Engineer: This site on the DUF3343 domain-containing protein from Chloroflexota mixes greasy side chains with hydroxyls and charges. A binder has to cover the former without stranding the latter away from water.

The target sequence is: MESLYGVVLFHSTSHTLRAEKVLQKAGISCKLIPVPRHLSSDCGVCLRIKRADKEVVRRVLEAARLEIEGVHEI

The starting minibinder, 89 residues long, is: SVDEMAAFRALADLIMEYLEKTKGKDLNALNALDYVIENAKDPAIKELYKKFRKYIIKNGIKTKYKTPDELIDGIQAIFNQFLKWLENQ

Analyst: On the target, helical Thr13, Ser14, Leu17, Arg18, Glu20 and Lys21 share the site with strand residues Leu32, Ile33, Pro34 and Val45 and loop residue Ser12. All structures and binding effects here are computed predictions, not laboratory measurements.

Engineer: What does Asp73Gln do in the binder's fourth helix?

Analyst: It is predicted to diminish binding. A short acid becomes a longer, neutral amide, but neither version docks reliably, so contacts cannot explain the result. The starting design remains the template, the one that each new mutation is made on.

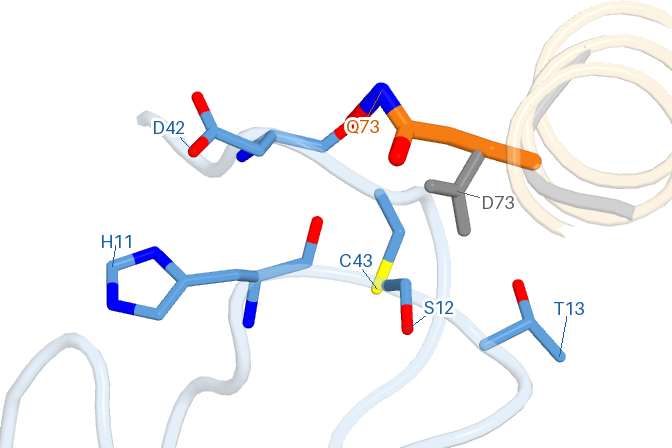
Asp73Gln near target Ser12, Thr13 and Cys43, with the old binder laid onto the new pose, the old side chain gray, the new one orange and target residues blue. In every panel, a dashed line is a polar contact in that particular model; some don't hold up in repeat predictions, and the text doesn't count them.

Engineer: And Met5Leu, in the first helix?

Analyst: Predicted affinity decreases. Leucine is still hydrophobic, though branched and less flexible than methionine. With the binder's placement uncertain, I cannot say whether shape is the cause.

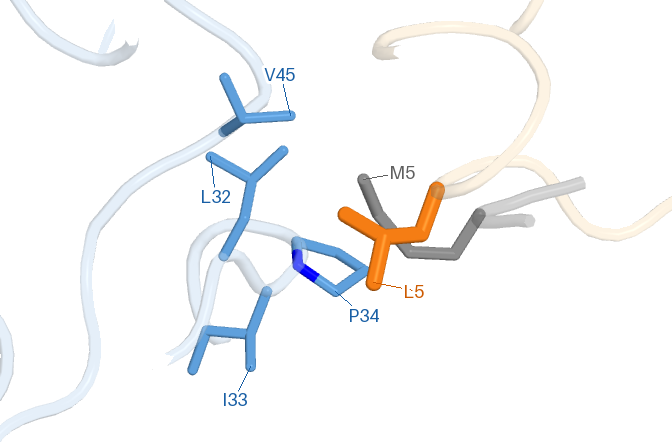
Met5Leu with target Leu32, Ile33, Pro34 and Val45.

Engineer: What about Ala12Arg, further along that helix?

Analyst: This is also predicted to diminish binding. A methyl group gives way to a long, positive side chain, and no dependable interface emerges to show why that hurts.

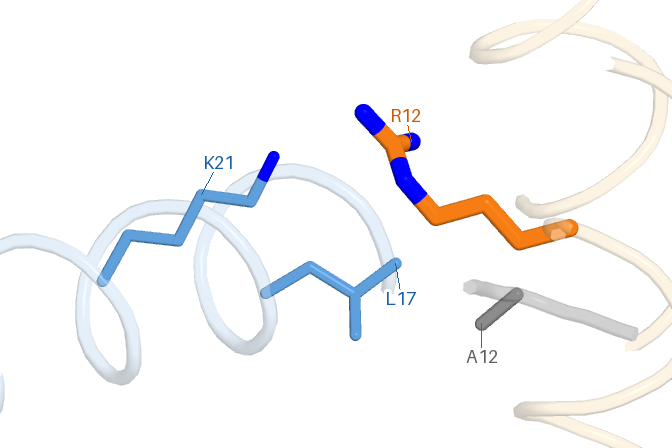
Ala12Arg with target Leu17 and Lys21.

Engineer: Suppose the first helix takes Phe8Arg and Arg9Asp together.

Analyst: Predicted affinity falls. The pair replaces an aromatic ring with a cation and reverses the charge next door. Docking stays uncertain, and the two effects cannot be separated.

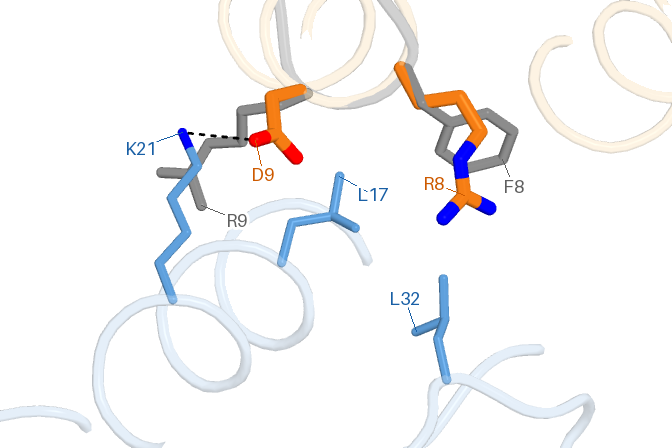
Phe8Arg and Arg9Asp with target Leu17, Lys21 and Leu32, the old binder laid onto the new pose.

Engineer: How does Glu20Gln in the binder's first helix fare?

Analyst: Predicted binding is essentially unchanged. The mutation removes a charge while keeping the size, and the binder still has no settled position. The template stays.

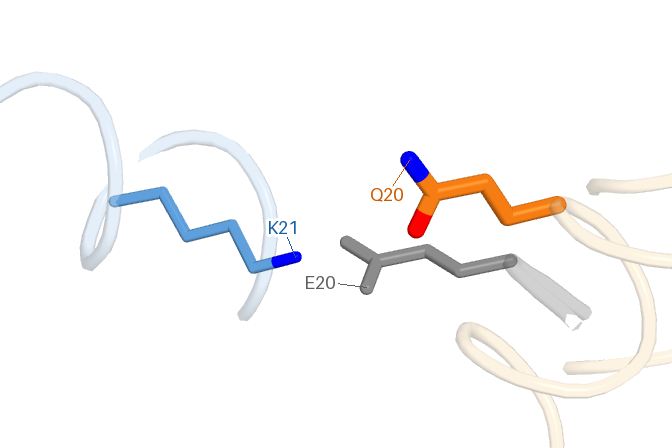
Binder Glu20Gln with target Lys21.

Engineer: And Glu20Asp combined with Asp69Ala, in the fourth helix?

Analyst: That design is predicted to diminish binding. One acid is shortened and another removed, with no trustworthy contacts to tell which matters.

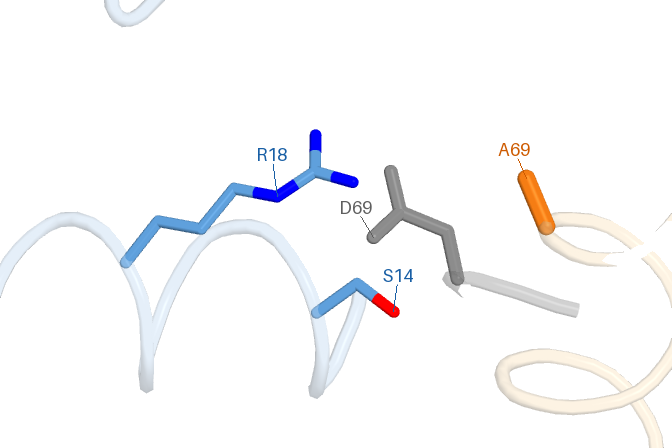
Asp69Ala with target Ser14 and Arg18.

Engineer: What about Asp69Ser alone?

Analyst: Predicted affinity decreases. Serine is small and polar but uncharged, so the carboxylate may be useful here. That is only an inference, as neither complex is well defined.

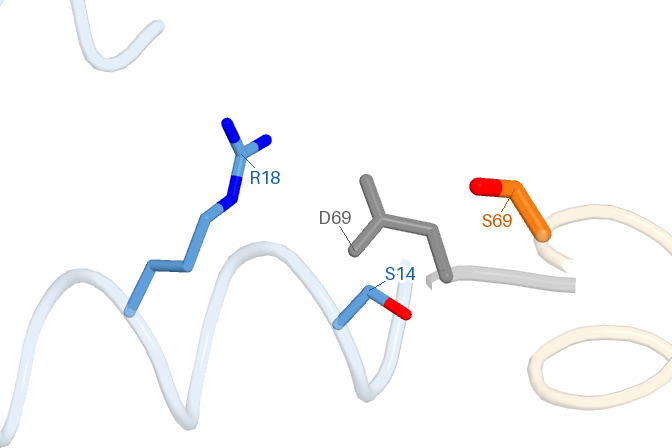
Asp69Ser with target Ser14 and Arg18.

Engineer: And Asp69Gln with Asp73Ser?

Analyst: Together they are predicted to diminish binding. The fourth helix loses two negative charges, though the uncertain placement again offers no structural explanation.

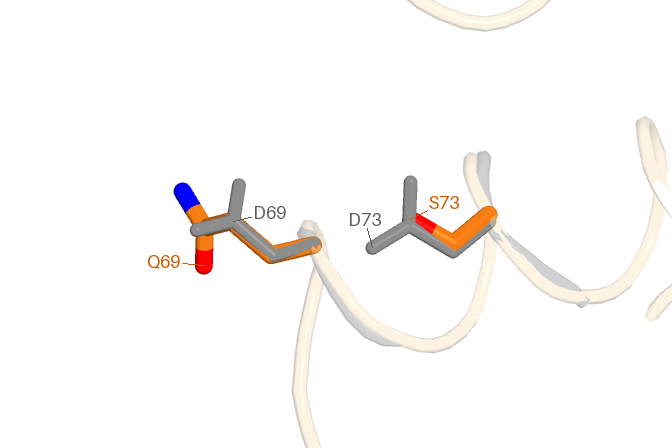
Asp69Gln and Asp73Ser, the old binder laid onto the new pose, with no target residue near enough to draw.

Engineer: What does Asp73Asn do?

Analyst: Modelled affinity decreases. Asparagine nearly matches aspartate in shape, which suggests that the charge matters, although there are no reliable contacts to confirm it.

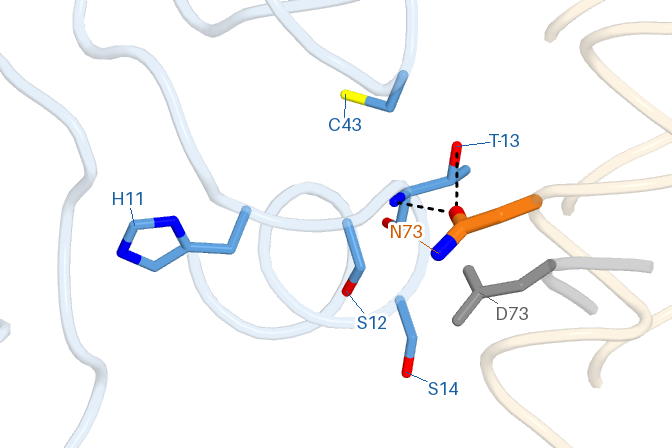
Asp73Asn with target His11, Ser12, Thr13, Ser14 and Cys43.

Engineer: What about Gln76Phe, also in the fourth helix?

Analyst: It is predicted to boost binding greatly, and this design becomes the template. Where the glutamine version has no settled position, the binder now docks with Phe76 against target Thr13 and Val45. The ring plausibly covers their methyl groups, providing a hydrophobic anchor that a polar amide cannot.

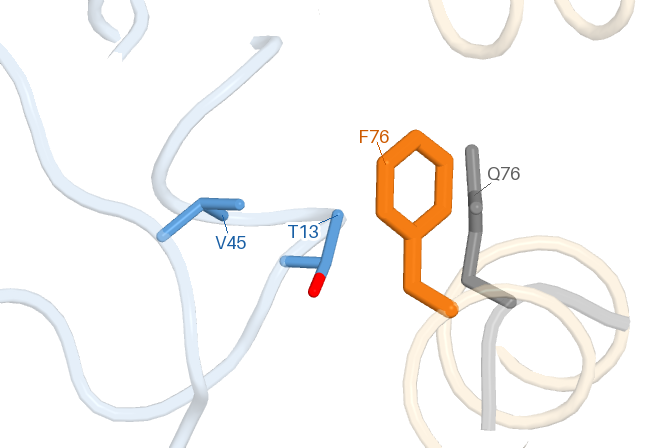
Gln76Phe with target Thr13 and Val45.

Engineer: From that template, what happens with Asp73Leu and Phe76Gln?

Analyst: Predicted affinity decreases sharply, and the defined docking is lost. In the template, binder Asp73 hydrogen-bonds to the backbone of target Thr13 and Ser14 and to the Ser14 side chain. A leucine side chain cannot make those bonds, and the reversion removes the ring from Thr13 and Val45. Since the starting design with Gln76 already fails to dock reliably, leucine's own cost is unknown.

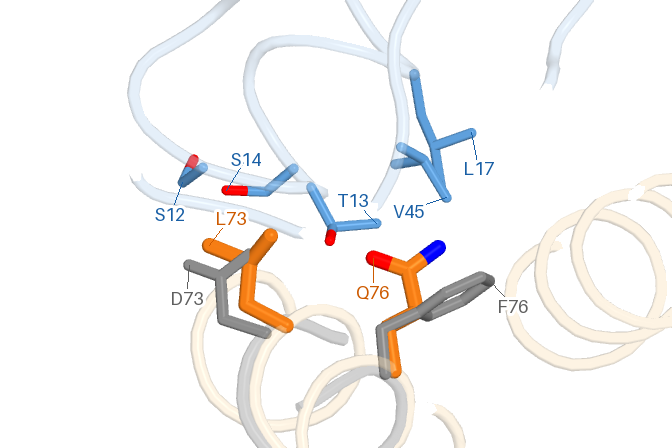
Asp73Leu and Phe76Gln with target Ser12, Thr13, Ser14 and Val45, the variant laid onto the earlier design's pose.

Engineer: And Phe76Tyr with Glu87Asp, both in the fourth helix?

Analyst: They are predicted to diminish binding greatly. Tyr76 keeps contact with target Thr13 but loses Val45, while the shorter Asp87 gives up the salt bridge to target Arg37. Binder Phe8 also leaves target Pro34. New contacts from binder Met5 to target Leu32 and binder Asp73 to target Ser14 evidently do not compensate. Either mutation could be responsible.

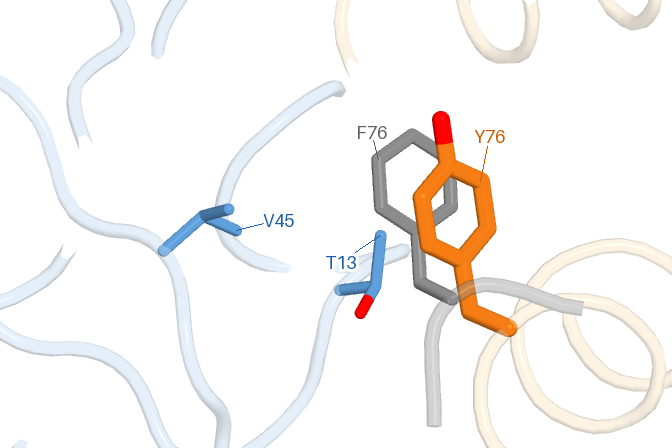
Phe76Tyr with target Thr13 and Val45.

Engineer: What about Phe8Lys with Ile15Val, both in the first helix?

Analyst: Predicted affinity increases, and both join Phe76 in the template. Phe8 rests against target Pro34 and Val45, whereas Lys8 only grazes Val45. Binder position 15 has no lasting target contact either way. Meanwhile, binder Met5 gains target Leu32 and Val45, Asp73 settles against target Ser14, and the Glu87 salt bridge to target Arg37 disappears. Removing the ring may make room for Met5, or valine may adjust the helix packing, but neither mutation can be credited alone.

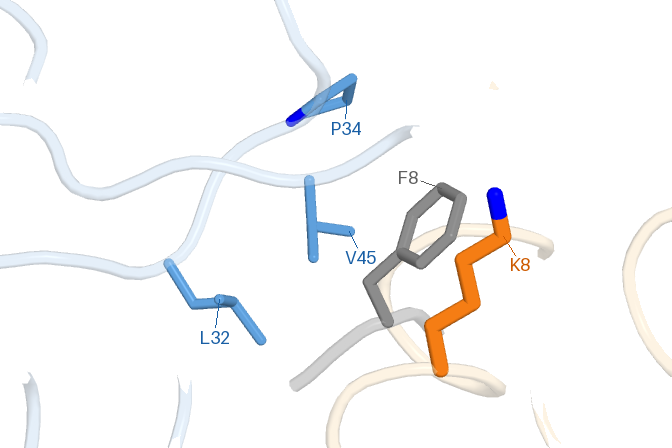
Phe8Lys with target Leu32, Pro34 and Val45.

Engineer: How does that template respond to Arg9Lys and Glu20Gln?

Analyst: Predicted affinity drops steeply. Lys9 retains arginine's salt bridge to the target's Glu20 and adds contact with target Leu32. The binder's own residue 20 has no steady partner on the target before or after. These contacts do not explain the loss.

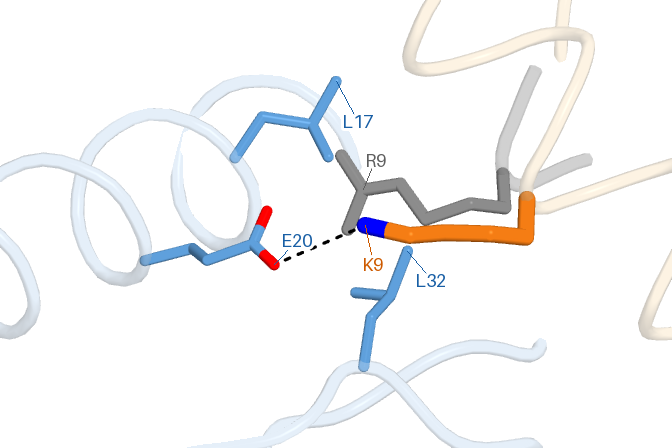
Arg9Lys with target Leu17, Glu20 and Leu32.

Engineer: And Ile72Thr with Phe76Tyr, in the fourth helix?

Analyst: This design is predicted to diminish binding greatly. Ile72 lies against target Thr13 and Ser14, but the smaller, more polar threonine reaches only Ser14. Tyr76 touches Thr13 and Val45, where this template's Phe76 touches just Thr13. Binder Met5 loses target Ile33 and Val45, while Arg9 gains target Leu32. Poorer hydrophobic coverage is a possible cause, with each mutation's share unresolved.

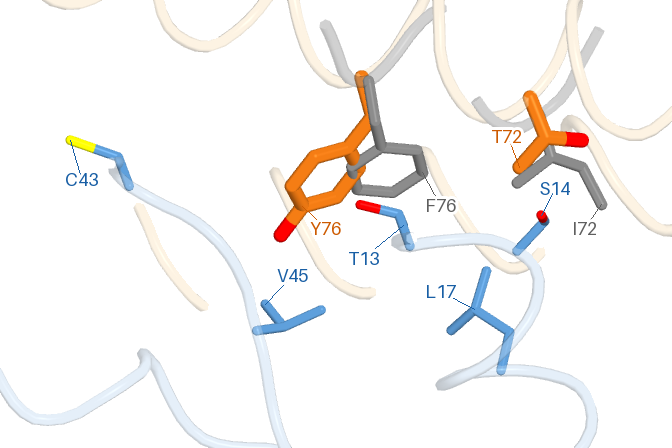
Ile72Thr and Phe76Tyr with target Thr13, Ser14, Leu17 and Val45.

Engineer: What does Phe76Tyr do by itself?

Analyst: Predicted affinity decreases sharply, so the template stays. The ring still meets target Thr13, but binder Met5 loses target Val45 and binder Ile72 loses Thr13. Binder Arg9 and Asn80 pick up target Leu32 and Cys43, respectively. The added hydroxyl may be hard to accommodate and shift the neighbouring packing. That would fit all three tyrosine designs, each with a large predicted loss.

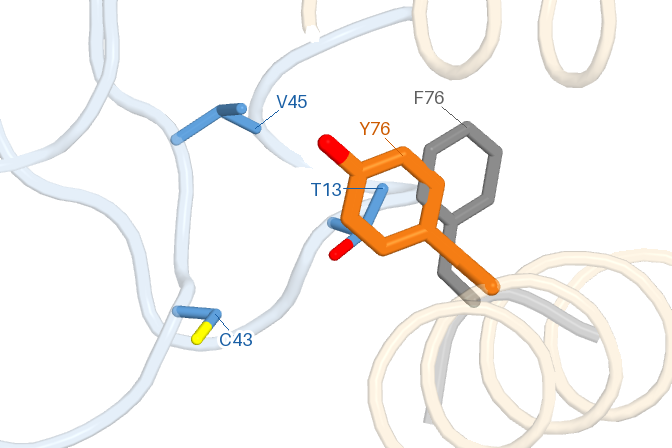
Phe76Tyr with target Thr13, Cys43 and Val45.

Engineer: Which design comes out best overall?

Analyst: The one carrying Phe8Lys, Ile15Val and Gln76Phe. Its predicted binding is far better than the starting design's, and its interface is modelled with confidence.

Its sequence is: SVDEMAAKRALADLVMEYLEKTKGKDLNALNALDYVIENAKDPAIKELYKKFRKYIIKNGIKTKYKTPDELIDGIFAIFNQFLKWLENQ

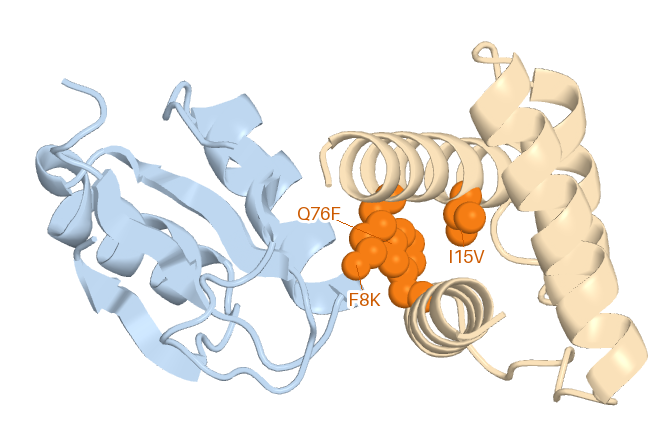
The whole final complex, with the target pale blue, the binder pale orange and side chains that differ from the start as orange spheres.

Engineer: So what does this target want from a binder?

Analyst: The predictions favor two helices that combine hydrophobic cover with matched polar groups. On the binder's fourth helix, the clearest preference is phenylalanine at 76, against target Thr13, with Ile72 nearby covering Thr13 and Ser14. Two binder acids accompany them: Asp73 hydrogen-bonds to target Ser12, Ser14 and the backbone of Thr13 and Ser14, while Asp69 touches Ser14 and pairs with target Arg18.

On the first helix, flexible Met5 spreads across target Leu32, Ile33, Pro34 and Val45, and Arg9 pairs with target Glu20. Small Ala12 meets target Leu17, and Met16, which no design varies, covers Leu17 and Lys21. Lysine at 8 and valine at 15 are favored as a pair.

The predictions argue most strongly against tyrosine or glutamine at 76. They also discourage neutralizing Asp69 or Asp73, leucine at 5 and arginine at 12, though that evidence comes from uncertainly docked designs. Lysine at 9, threonine at 72 and aspartate at 87 appear only alongside other mutations, so they call for caution but are not ruled out.